Designing a nanobody against a Desulfocurvibacter africanus response regulator

The target is a response regulator from Desulfocurvibacter africanus with a CheY-like receiver domain and a winged-helix DNA-binding domain.

Target sequence, possibly a single domain: MSDKPVCFVIEDEPIYVAIITEVLEKMNYQTVAAHSEKEAMSLLPRIDPALIVVDMHLHGRPRGLEIIRIIRGRSKRLGSVPIIGVSAADLCDLRPAGGNAEMNAFVSKLHLVQGLAEAVQKVA

Starting nanobody, numbered sequentially like the target: QVQLQESGGGLVQAGGSLRLSCAVSGITVSDSSMYWYRQAPGKQRELVAIILENGKKEYADSAKGRFTISRDNTKNTVYLQMDNLKPEDTAVYYCNAVYLFIEYWGQGTQVTVSS

Here is the predicted structure of the unmutated complex.
Amino acid sequence: MSDKPVCFVIEDEPIYVAIITEVLEKMNYQTVAAHSEKEAMSLLPRIDPALIVVDMHLHGRPRGLEIIRIIRGRSKRLGSVPIIGVSAADLCDLRPAGGNAEMNAFVSKLHLVQGLAEAVQKVA
Amino acid sequence: QVQLQESGGGLVQAGGSLRLSCAVSGITVSDSSMYWYRQAPGKQRELVAIILENGKKEYADSAKGRFTISRDNTKNTVYLQMDNLKPEDTAVYYCNAVYLFIEYWGQGTQVTVSS
């Protein structure tokens, strides 16, 4: 019996975790969710994600880019895993000098279901 | 043709209650993920409540404990029960359905909560 690929979801708001999980499971991923940065760092060594979805704001703080950089630095494999950022904010508002090369796609929470489905098809 | 029609909005005193309805045609609510959004003047549209295909319900923090989403599959209708309403709940409320990753929107219904 082969296992479905794992998507690691980092999102503090249960309403968005529920939406993201439903979309990913319909696309044949199993999901593991972390509801805080601390939980994400605790879970990450125990999983082998094929895809990562990160809320660019956790608990109202713009931690997403730094979390992505930490993940990318953990191993060669995580350095190349597809990462999709999600946010209520425009990508331009989240793009400091030096760009956002760390994530593979960006999805607005205003169009989360369709946008996430399209991003997964593009990066996976 | 898919159509979503909201109703049940109106003017209500703070502390009061309203029940919004979203009558759906062209798709089946039990095969869809159903959402309520709201938009106050000058603000971004925000998610309020969801009921997913499997019946799972979730709420934004601003709605928890006061709002309840439900559906009646025999009437193909989704509801938002809003209790203990506050002036901050004043907005146009929109029903949204997602079926096969396609989004469908209603026209919205105005809710006005006076102090």

All structures and effects on binding are computed estimates, untested by experiment.

The first candidate changes the binder's Tyr35 to Gly and Tyr59 to Phe. Tyr35, in CDR1, rests against the target's Ile19, while Tyr59, in CDR2, only grazes the target's Ile15. Is it predicted to bind worse than the starting design? Yes, far worse, and no reliable pose emerges. Losing the ring that covers Ile19 is a plausible cause, though the two changes cannot be separated here.

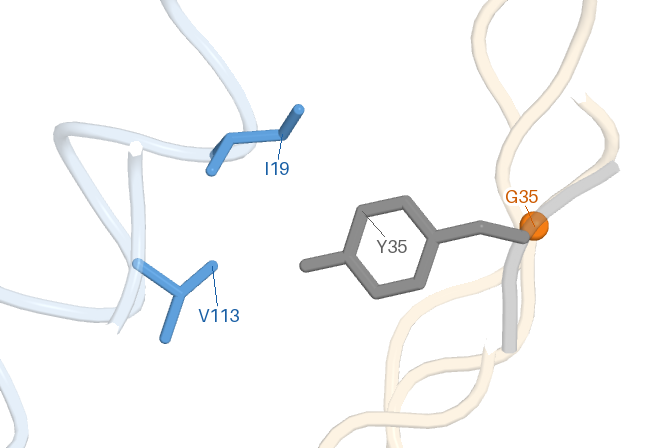
Tyr35 to Gly near the target's Ile19 and Val113, with the old side chain gray, the new residue orange and the target blue. Here and below, any dashes link polar atoms that lie close in one sampled model; only those that persist from model to model count as bonds in the text.

The starting sequence remains the working design. Its Phe101, in CDR3, lies against the target's Lys26 and Ala117. Would changing Phe101 to Thr, together with Tyr59 to Trp beside the target's Ile15, impair recognition? No, predicted recognition stays about steady, and neither change is kept. Trp59 still only brushes Ile15, and Thr101 makes no lasting contact. The Phe101 contacts may matter little in this design, unless Trp59 offsets their loss.

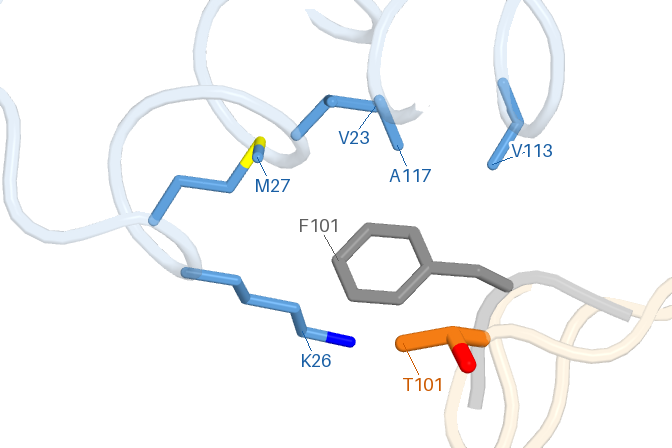
Phe101 to Thr, with the target's Val23, Lys26, Met27, Val113 and Ala117.

Is a candidate with only Tyr35 to Ile, replacing the ring that meets the target's Ile19, better, worse or the same? Worse, the prediction says, with no dependable pose. Isoleucine is hydrophobic but shorter and branched, so this spot probably needs the reach or flat face of tyrosine.

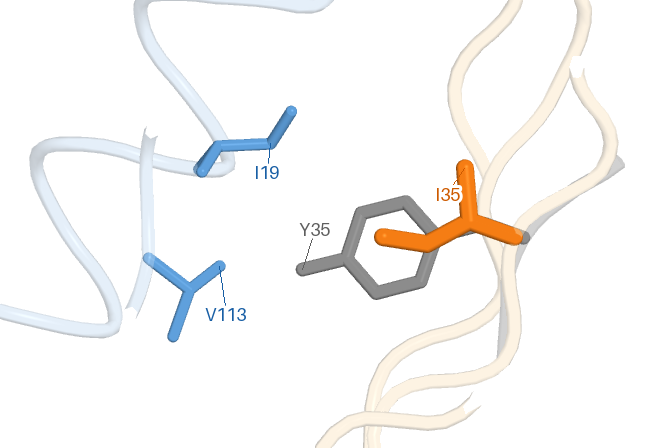
Tyr35 to Ile, with the target's Ile19 and Val113.

The binder's Ile50, in CDR2, nestles against Ile15 and Ile19 on a target helix. Does changing Ile50 to Pro sacrifice binding strength? Yes, predicted strength falls sharply, and the binder cannot be placed with confidence. Proline offers less hydrophobic reach and lacks a backbone NH, so it may both weaken the packing and distort the binder's strand.

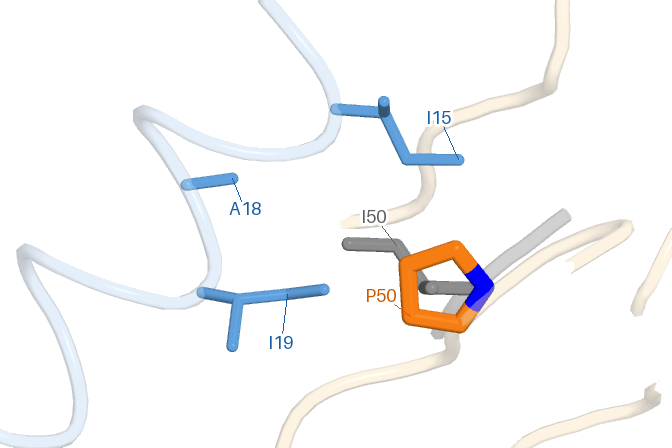
Ile50 to Pro, with the target's Ile15, Ala18 and Ile19.

Glu53, in CDR2, forms a salt bridge with the target's Lys26 and a backbone hydrogen bond with its Glu22, despite sitting near that residue's like charge. Is the binder worse after changing Glu53 to Trp? Yes, it is predicted to bind far worse, without a convincing pose. Tryptophan removes the repulsion, but the lost salt bridge and added bulk probably cost more.

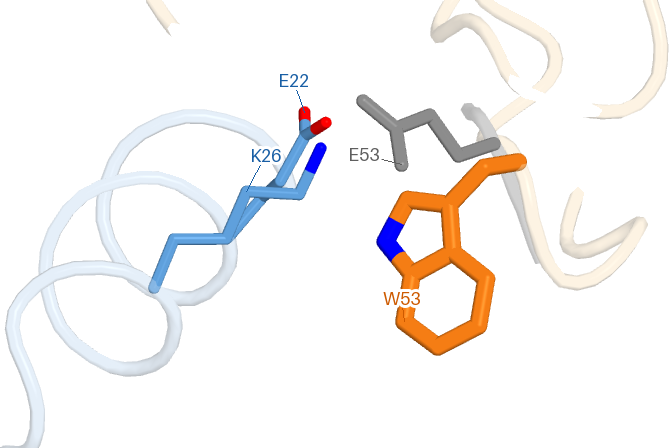
Glu53 to Trp, with the target's Glu22 and Lys26.

Would changing the binder's Tyr59 to Arg, where it skims the target's Ile15, impair recognition? No, modeled recognition is about the same. Arg59 touches Ile15 just as lightly, which suggests that the position is peripheral enough to accept a charge.

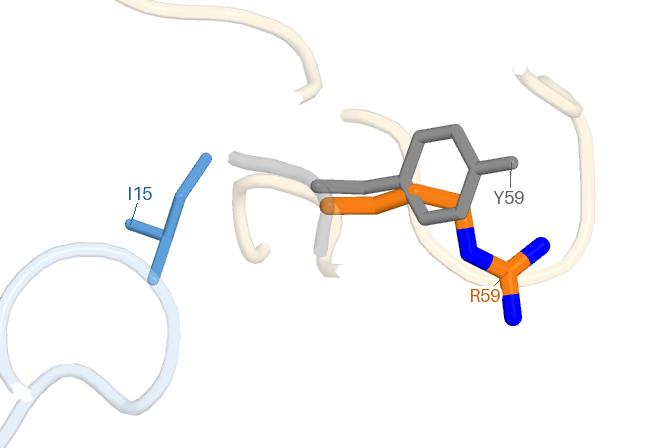
Tyr59 to Arg, with the target's Ile15.

How does Tyr59 to Leu, at that same faint contact with the target's Ile15, compare with the working design? It is expected to bind about the same. Leu59 hardly meets Ile15, and although the binder's Glu103 picks up a contact with the target's Gln114, this brings no clear benefit.

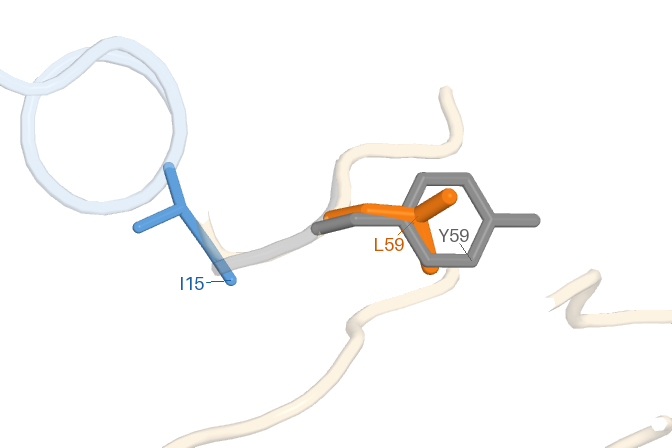
Tyr59 to Leu, with the target's Ile15.

Does changing the binder's Ile50 to Glu, against the target's Ile15 and Ile19, give up binding strength? Yes, the predicted loss is large, and no trustworthy pose is found. Burying a carboxylate between two hydrocarbon side chains would strip it of water and offer no partner in return, which likely explains the result.

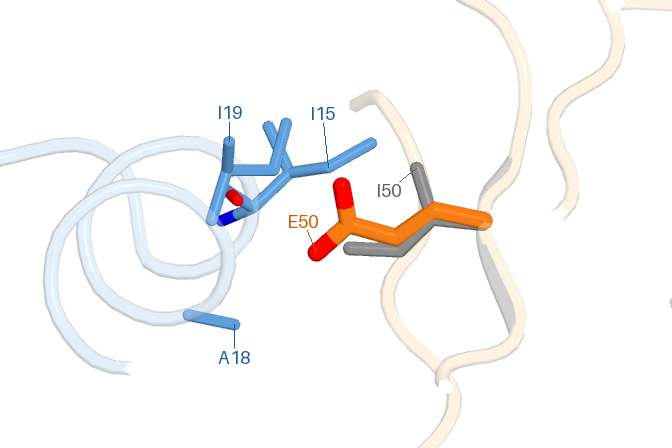
Ile50 to Glu, laid onto the earlier design's pose, with the target's Ile15, Ala18 and Ile19.

Ser33, in CDR1, makes a hydrogen bond to the target's Glu22. Does changing Ser33 to Ala make a worse binder? Yes, far worse by prediction, with the pose left uncertain. Alanine is essentially serine without its hydroxyl, so this hydrogen bond appears to be an important anchor.

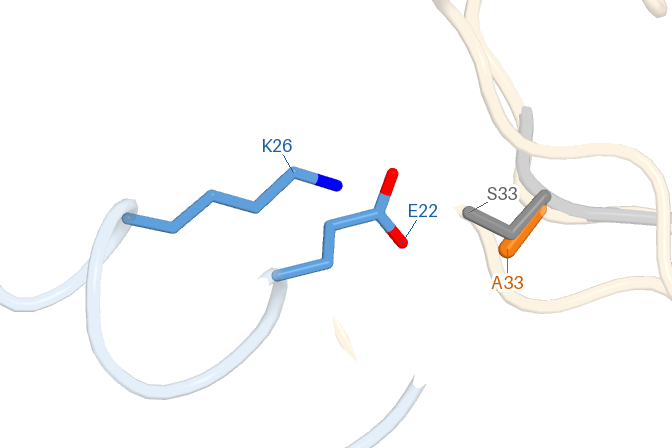
Ser33 to Ala, laid onto the earlier design's pose, with the target's Glu22 and Lys26.

Would recognition suffer from changing the binder's Tyr59 to Met, at the edge of the target's Ile15? No, it holds steady in the model. Even flexible methionine makes only a glancing contact with Ile15, so there seems to be little packing to gain here.

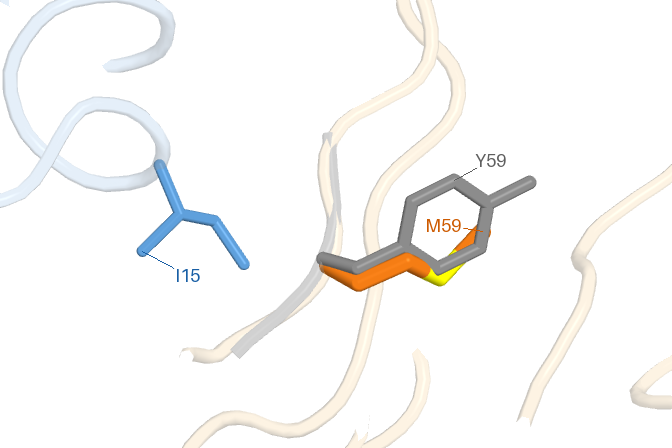
Tyr59 to Met, with the target's Ile15.

The next candidate changes the binder's Glu53 to Tyr, replacing the partner of the target's Lys26 and Glu22. Is it better, worse or the same? It is predicted to be far worse and has no reliable pose. Tyrosine can form hydrogen bonds, but like tryptophan it is bulky and uncharged. Either crowding or the missing salt bridge could account for both results.

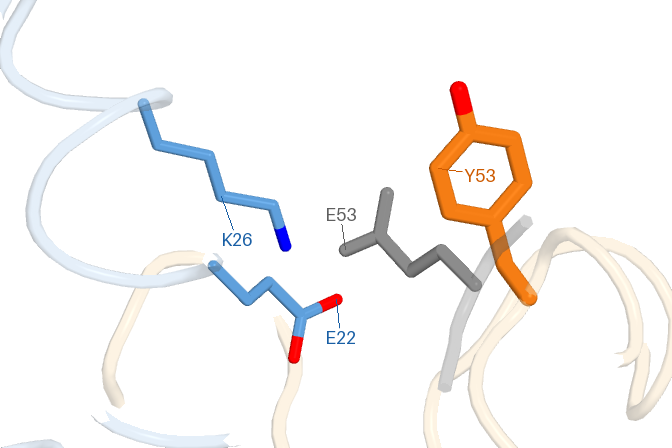
Glu53 to Tyr, with the target's Glu22 and Lys26.

Leu100, in CDR3, has no consistent contact with the target. Does changing Leu100 to Asn sacrifice binding strength? No, predicted strength improves, and this candidate becomes the working design. Asn100 makes no steady contact either, but neighboring Phe101 now also reaches the target's Val23 and Met27. The effect is probably indirect, with asparagine letting the loop set that ring against more hydrophobic surface.

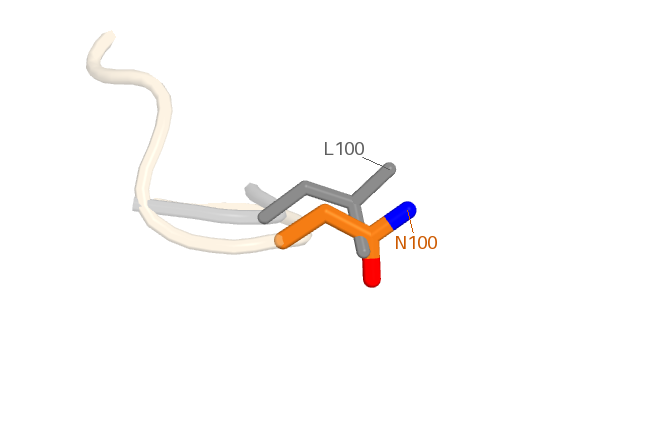
Leu100 to Asn, with no target residue close enough to draw.

Glu58, in CDR2, leans on the target's Pro14 and Ile15. Does changing Glu58 to Asp give a worse binder than the new working design? Yes, it is expected to bind worse. Asp58 keeps the contact with Ile15 but loses Pro14. The charge is unchanged, so the extra carbon of glutamate seems to provide useful reach.

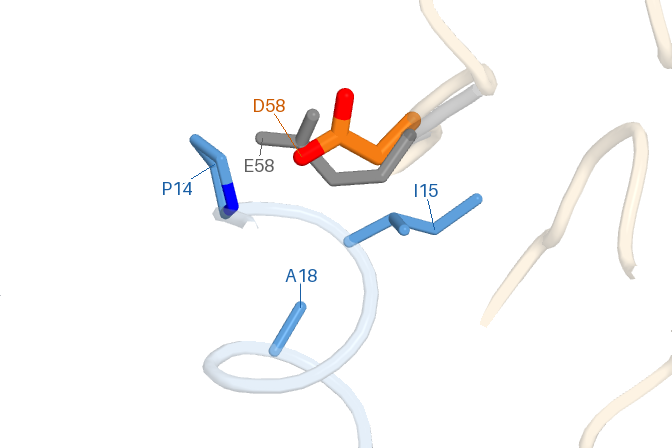
Glu58 to Asp, with the target's Pro14, Ile15 and Ala18.

Val98, in CDR3, sits against Val113 on another target helix. Would changing Val98 to Ser impair recognition? No, predicted recognition improves, and Ser98 joins Asn100 in the working design. Serine still touches Val113, and the binder's Glu103 now packs against that residue and forms a hydrogen bond to its backbone. The smaller side chain may let the loop settle closer.

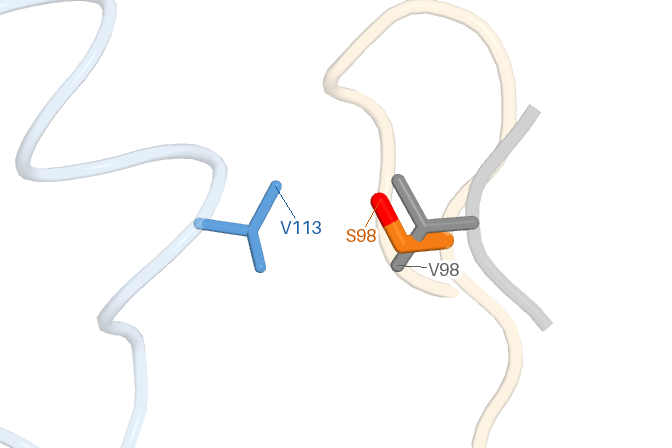
Val98 to Ser, with the target's Val113.

Gly55, in CDR2, makes no lasting contact with the target. Is a candidate with Gly55 to Asn better, worse or the same? About the same in the prediction, so glycine stays. Asn55 also remains clear of the target, and asparagine can often adopt the turn shapes that glycine favors, which may explain the tolerance.

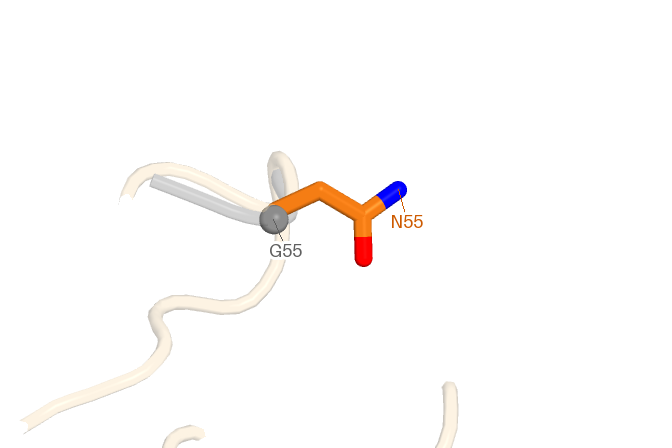
Gly55 to Asn, with no target residue near enough to show.

Does changing the binder's Ile50 to Phe, where it meets the target's Ile15 and Ile19, cost binding strength? Yes, a great deal is predicted to be lost. Phe50 keeps both contacts and adds the target's Ala18, while the binder's Tyr35, Arg45 and Leu47 gain contacts with Val113, Leu110 and Tyr16, respectively. However, Ser33 and Glu53 lose their hydrogen bonds to the target's Glu22, and Leu52 leaves Ala18. The larger ring seems to shift the binder, trading its polar anchors for less useful contacts.

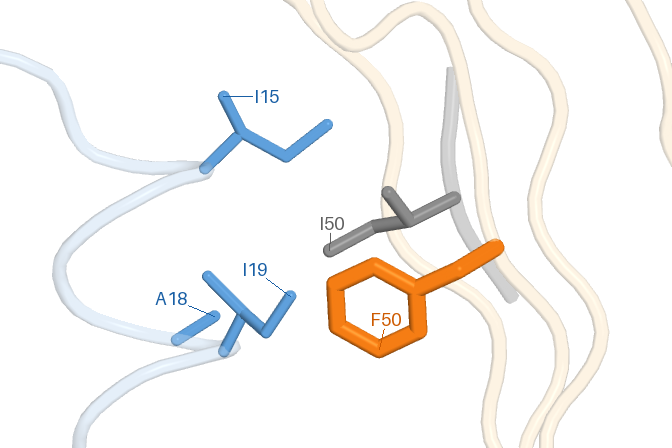
Ile50 to Phe, with the target's Ile15, Ala18 and Ile19.

Is the binder worse after changing Ser33 to Thr, at its hydrogen bond with the target's Glu22? Yes, predicted binding is far worse. Thr33 scarcely reaches Glu22, and Glu53 loses its backbone hydrogen bond there too, although the binder's Leu47 gains a contact with the target's Ile19. The extra methyl probably upsets the geometry, so a hydroxyl alone seems insufficient.

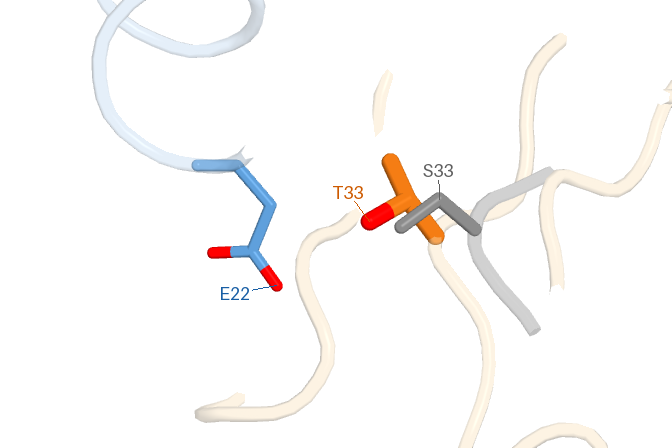
Ser33 to Thr, with the target's Glu22.

The next candidate changes Tyr99 to Phe and Glu103 to Gln, both in CDR3. Tyr99 has no steady target contact, while Glu103 lies against the target's His111 and Val113 and forms hydrogen bonds to the backbone of Val113 and Gln114. Would the pair impair recognition? No, modeled recognition improves, and both changes are kept. Phe99 remains out of steady contact, and Gln103 retains only the packing and hydrogen bond with Val113. The contacts do not explain the gain, and neither change can be credited alone.

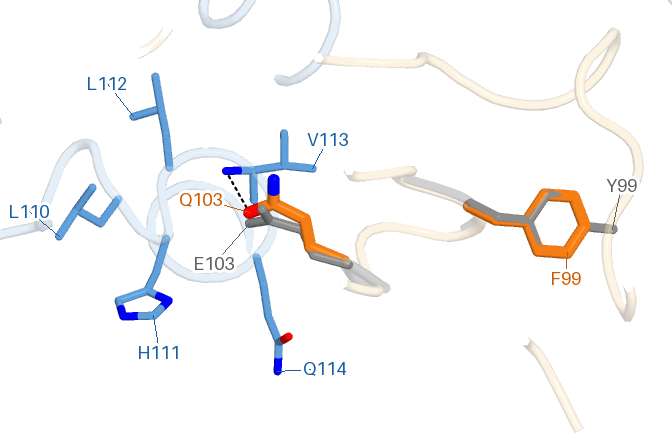
Glu103 to Gln and Tyr99 to Phe, with the target's Leu110, His111, Leu112, Val113 and Gln114.

This candidate is the best overall, carrying Val98 to Ser, Tyr99 to Phe, Leu100 to Asn and Glu103 to Gln. It is predicted to bind far better than the starting design, with a confidently modeled interface.

Final sequence: QVQLQESGGGLVQAGGSLRLSCAVSGITVSDSSMYWYRQAPGKQRELVAIILENGKKEYADSAKGRFTISRDNTKNTVYLQMDNLKPEDTAVYYCNASFNFIQYWGQGTQVTVSS

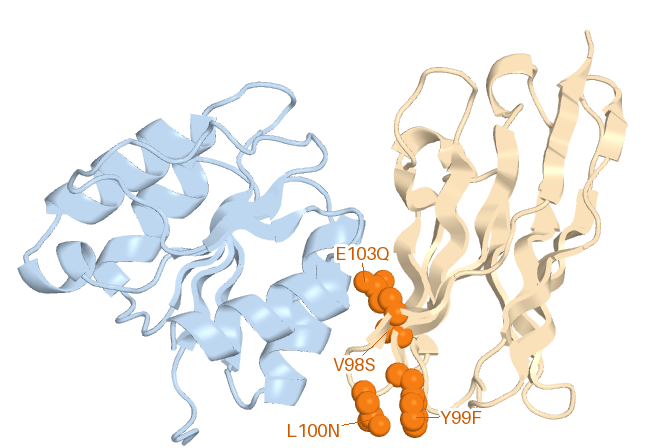
The final complex, with the target pale blue, the binder pale orange and the side chains that differ from the start as orange spheres.

What does this target want from a binder? The predictions favor a closely fitted hydrophobic surface over its Ile15 and Ile19, with the binder's Tyr35 supplying a ring and Ile50 a medium-sized aliphatic side chain. Beside that patch, they favor a small hydroxyl-bearing Ser33 for the target's Glu22, an acidic Glu53 for Lys26, and a Glu58 long enough to reach Pro14. The binder's Leu47, Leu52 and Arg45 also touch the target, but were never varied.

All the predicted gains come from CDR3, where the models favor a small Ser98 against the target's Val113, a polar Asn100, and Phe99 paired with Gln103. In that setting Phe101 covers the target's Val23, Lys26, Met27 and Ala117. Binder positions 55 and 59 tolerate the replacements tried but offer no evident gain. The predictions argue against proline, a negative charge or an aromatic ring at 50, large aromatics at 53, smaller side chains at 35 or 58, and even close substitutes for Ser33.